Side-chain swaps in a nanobody against a nucleotidyltransferase domain-containing protein

The target is a nucleotidyltransferase domain-containing protein from Methanomicrobia.

Target sequence: MNRKQIAKEFANEVTRMFGNEIENITLFGSVARGEDDTESDIDVLIIWKGDKVEGWDRLEEMAFDIFIRYNALISIKLISPAEYKNMKDFLFMKDVRKEGVVIG

Starting nanobody, numbered sequentially along the chain: QVQLVESGGGLVQPGGSLRLSCAASRSISSISIMGWYRQAPGKERESVASHSSRGRTHYADSVKGRFTISRDNAKNTVYLQMNSLKPEDTAVYYCTTAGFRGGGSSWGQGTQVTVSS

Every structure and binding outcome here is a computational prediction, and none comes from an assay.

The first variant changes the binder's CDR2 loop, S to A at position 52 and R to G at position 56, and predicted affinity moves sharply downward. In the parent sequence, both residues rest against target F64, and binder R56 forms salt bridges with target E61 and D65. The variant has no reliable pose, but glycine cannot make those bridges, a likely cost.

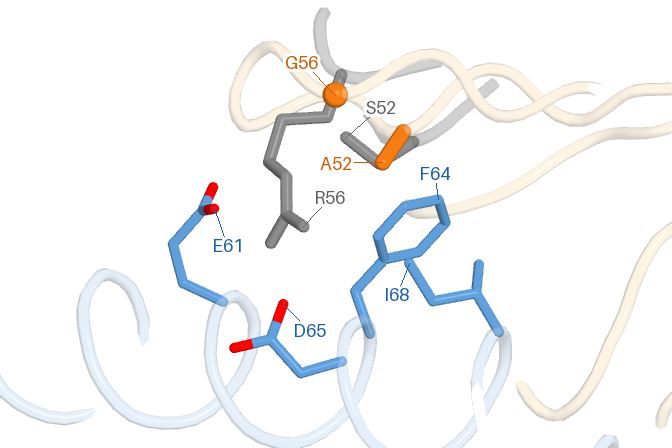
R to G at position 56 and S to A at position 52, laid onto the parent pose, with old side chains gray, new ones orange, and target E61, F64, D65 and I68 blue. Here and below, any dashes link polar atoms that lie close in one sampled model; the discussion ignores those that don't recur across predictions.

In CDR3, G to A at position 99 with F to L at position 100 brings a predicted decline from the parent sequence. Binder F100 lies against target E60, A63, F64 and L73. Leucine keeps the backbone hydrogen bond to target I76 but no longer reaches F64. That may explain the decline, since position 99 only grazes the target.

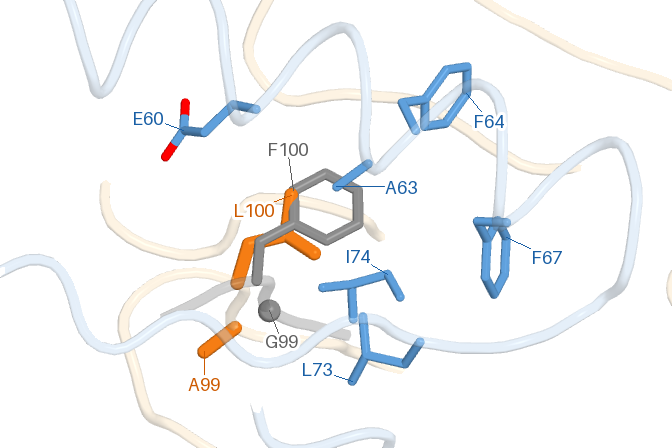
F to L at position 100 and G to A at position 99, with target E60, A63, F64 and L73.

The variant with H to Y at position 58 and R to F at position 101 should bind less avidly than the parent sequence. Either residue at 58 touches target I68. Binder F101 keeps contact with target W56 and adds I76, but gives up the salt bridge to E60. The extra packing, and a new hydrogen bond from binder S53 to target E60, apparently fail to compensate.

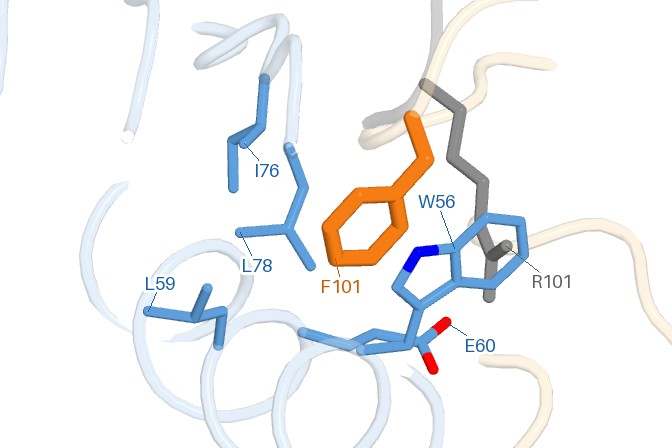
R to F at position 101, with target W56, E60 and I76.

If R to Y at position 56 is combined with R to F at position 101, binding is expected to be badly compromised. No dependable pose emerges. Both arginines pair with target carboxylates in the parent sequence, and neutral rings presumably cannot replace that attraction.

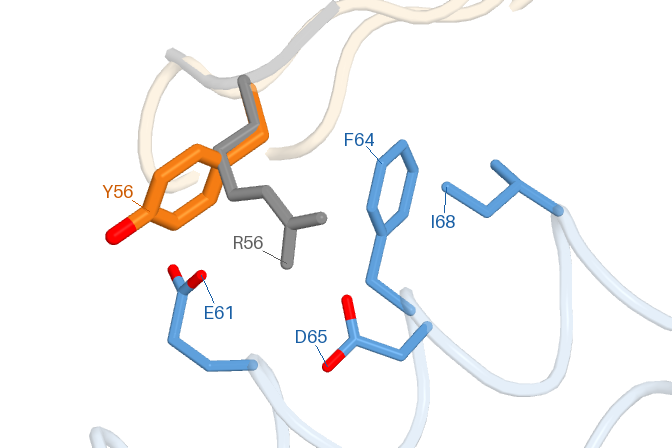
R to Y at position 56, laid onto the parent pose beside target E61, F64 and D65.

The variant carrying R to L at position 56 and A to L at position 98 is predicted to be a much weaker binder than the parent sequence. Its placement is uncertain. Leucine at 56 cannot form salt bridges, and leucine at 98 might crowd the spot where alanine meets target L73.

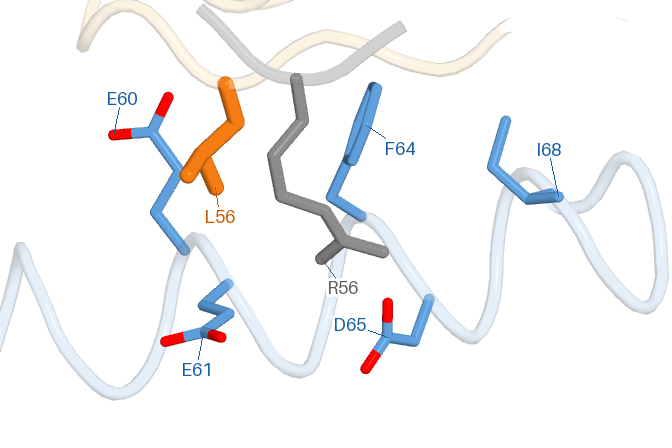
R to L at position 56, with target E61, F64 and D65.

What S to K at position 52 and G to Y at position 99 do to predicted binding is leave it about as it is. Binder K52 still touches target F64 and gains a salt bridge to E61, while binder R54 loses its bridge to target D57. Binder Y37 trades its hydrogen bond with target N71 for contact with F67, and binder Y99 hardly engages. Gains and losses may cancel, and the parent sequence stays.

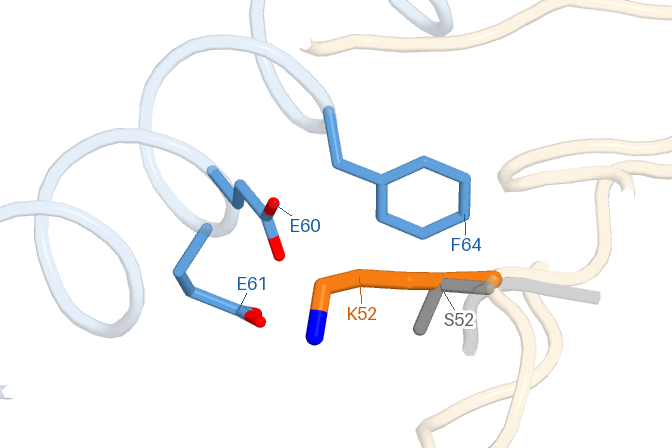
S to K at position 52, with target E60, E61 and F64.

Under H to Y at position 58 and R to L at position 101, computed affinity falls steeply, and no trustworthy pose is found. The earlier variant with binder Y58 and F101 suffers less, which suggests that once the charge is gone, a ring suits the surface around target W56 better than leucine does.

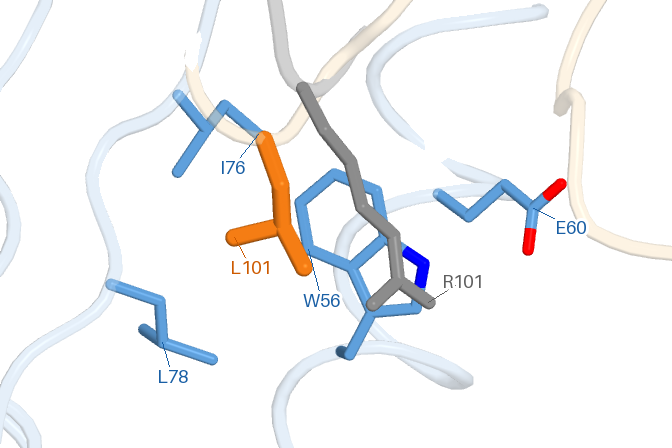
R to L at position 101, with target W56, E60 and I76.

S to L at position 50 with R to S at position 54 brings a predicted improvement over the parent sequence. Binder L50 reaches target F67 as well as F64, plausibly burying more of these nonpolar rings. Binder S54 replaces salt bridges to target D57 and E61 with a hydrogen bond to E61, so this arginine appears dispensable. Neither swap is tested alone, and both enter the parent sequence.

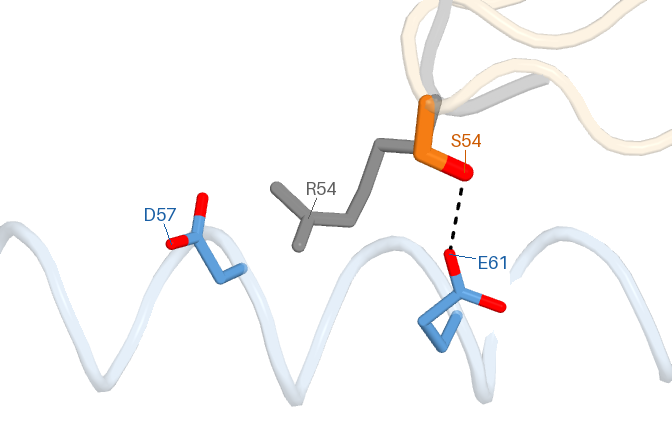
R to S at position 54, with target D57 and E61.

The variant with I to L at position 33 and R to F at position 101 should bind far less avidly than the new parent sequence. In CDR1, binder L33 touches target F64 and F67 as isoleucine does. Binder F101 spreads over target W56, L59, E60 and I76, but the salt bridge to E60 is again missing, a probable contributor.

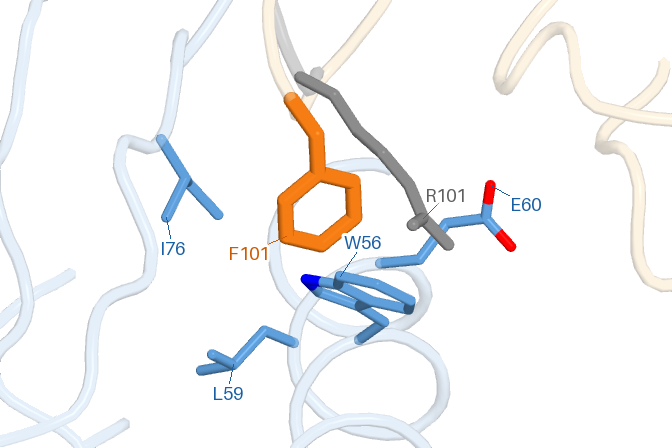
R to F at position 101, with target W56, L59, E60 and I76.

If F to Y at position 100 and G to I at position 104 are made, binding is expected to suffer greatly. Binder Y100 keeps the phenylalanine's contacts and adds a hydrogen bond to the backbone of target F64, while position 104 loses only glancing contact with target D41 and L73. The contacts do not explain so large a drop.

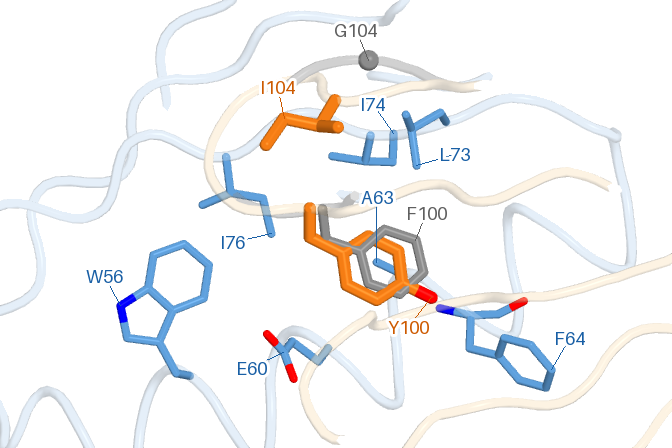
F to Y at position 100 and G to I at position 104, with target E60, A63, F64 and L73.

The variant with S to G at position 52 and F to Y at position 100, set against the parent sequence, is modelled as a far weaker binder. Binder G52 only brushes target F64, and binder Y100 has no stable contact, losing even the backbone bond to target I76. Both tyrosine variants fare poorly, so the hydroxyl may be unwelcome, though each carries a second swap.

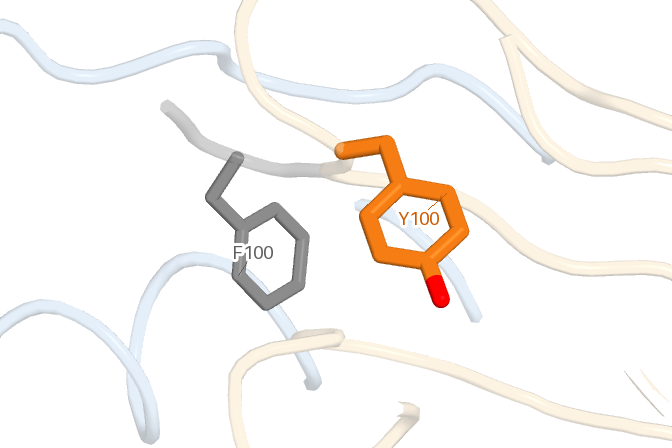
F to Y at position 100, with the parent binder laid onto the new pose and no target residue near enough to draw.

What F to W at position 100 and R to A at position 101 do to predicted binding is weaken it severely. There is no credible pose to inspect. Tryptophan may be too bulky, and alanine can neither pair with target E60 nor offer much surface to W56.

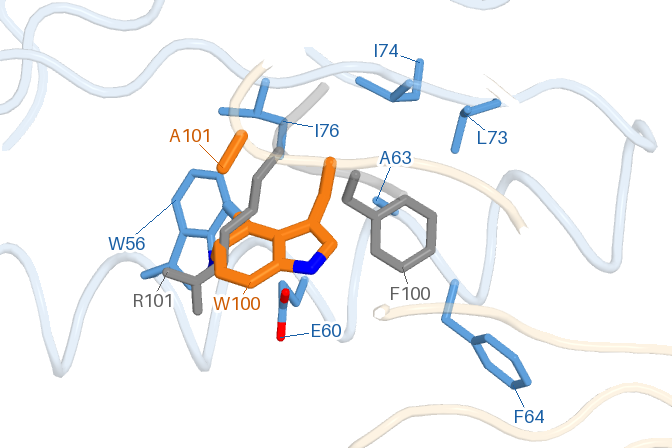
F to W at position 100 and R to A at position 101, with target W56, E60, F64 and L73.

Under L to I at position 50 and R to Y at position 56, modelled affinity moves far downward. Binder I50 keeps target F64 and F67 and adds I68. Binder Y56 hydrogen-bonds to target E61, but the salt bridges to E61 and D65 vanish, as does the hydrogen bond from binder S54. Lost charge pairing seems the likelier cause, in line with the other swaps at 56.

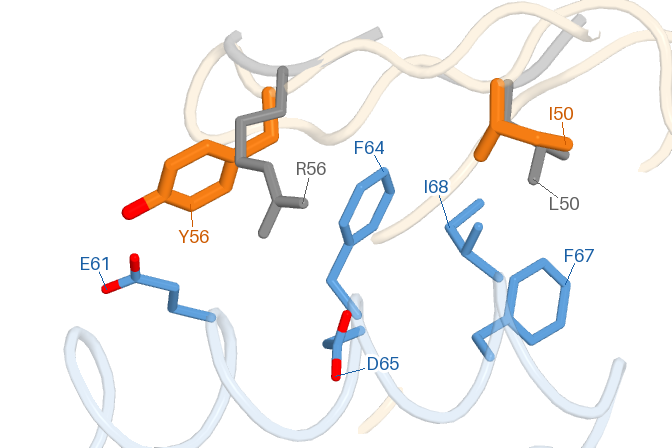
R to Y at position 56 and L to I at position 50, with target E61, F64, D65 and F67.

F to E at position 100 with G to D at position 104 brings a steep predicted decline from the parent sequence. The binder cannot be placed with any certainty. Added negative charge near target E60 and D41 is probably repelled, and glutamate is a poor match for a largely nonpolar site.

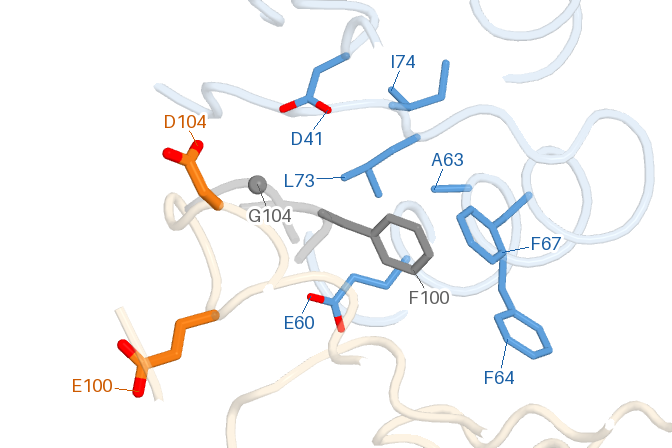
F to E at position 100 and G to D at position 104, laid onto the parent pose beside target D41, E60, F64 and L73.

The variant with G to S at position 99 and F to M at position 100 is expected to bind more avidly than the parent sequence. Binder M100 gives up target L73 but keeps E60, A63, the backbone bond to I76 and, unlike leucine, F64. Binder S99 only skims target L73. Flexible methionine may fit more comfortably, or serine may steady the loop, but the contacts do not settle it. Both swaps are carried forward.

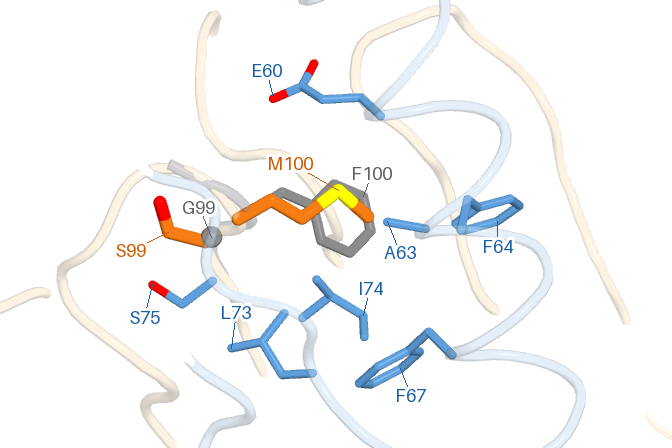
F to M at position 100 and G to S at position 99, with target E60, A63, F64 and L73.

If I to F at position 33 and R to K at position 101 are made, predicted binding is heavily compromised. Binder F33 extends onto target E60, A63 and L73, while binder M100 loses target A63 and F64, as though displaced by the ring. Binder K101 touches target W56 but, despite its charge, makes no salt bridge to E60. Binder S32 also loses its hydrogen bond to that glutamate, although binder S53 gains bonds to it.

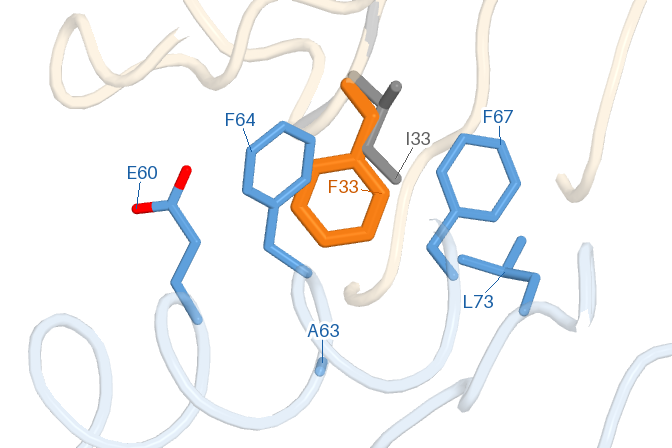
I to F at position 33, with target E60, A63, F64, F67 and L73.

The best design carries S to L at position 50, R to S at position 54, G to S at position 99 and F to M at position 100. It has a confidently modelled interface and is predicted to bind far better than the start.

Final sequence: QVQLVESGGGLVQPGGSLRLSCAASRSISSISIMGWYRQAPGKERESVALHSSSGRTHYADSVKGRFTISRDNAKNTVYLQMNSLKPEDTAVYYCTTASMRGGGSSWGQGTQVTVSS

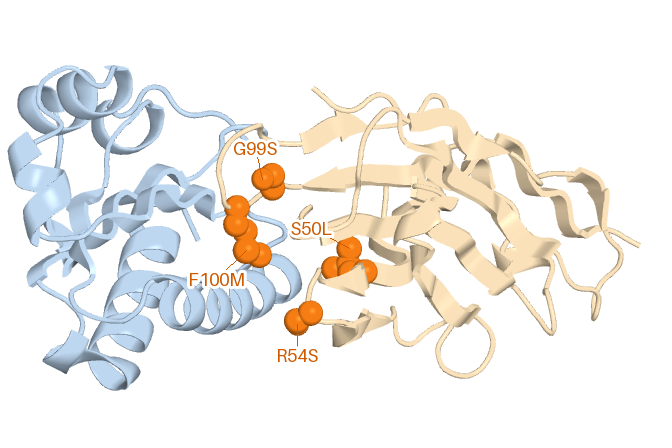
The whole final complex, with the target pale blue, the binder pale orange, and side chains that differ from the start as orange spheres.

The predictions favor a binder that covers the target's helical F64 and F67 with medium-sized nonpolar side chains, here I33, L50 and M100. They also favor arginine at binder position 56, paired with target E61 and D65, and at 101, paired with target E60 and lying against W56. Every variant lacking either arginine is predicted to bind worse, whereas serine serves at 54. Hydrogen bonds from binder S32 to target E60, from binder Y37 to target N71, and between the backbones of binder M100 and target I76 support this core.

The predictions argue against a ring at binder position 33, against leucine, tyrosine or tryptophan at 100, and against acidic residues at 100 and 104. Because the swaps all come in pairs, each preference for a single position remains an inference.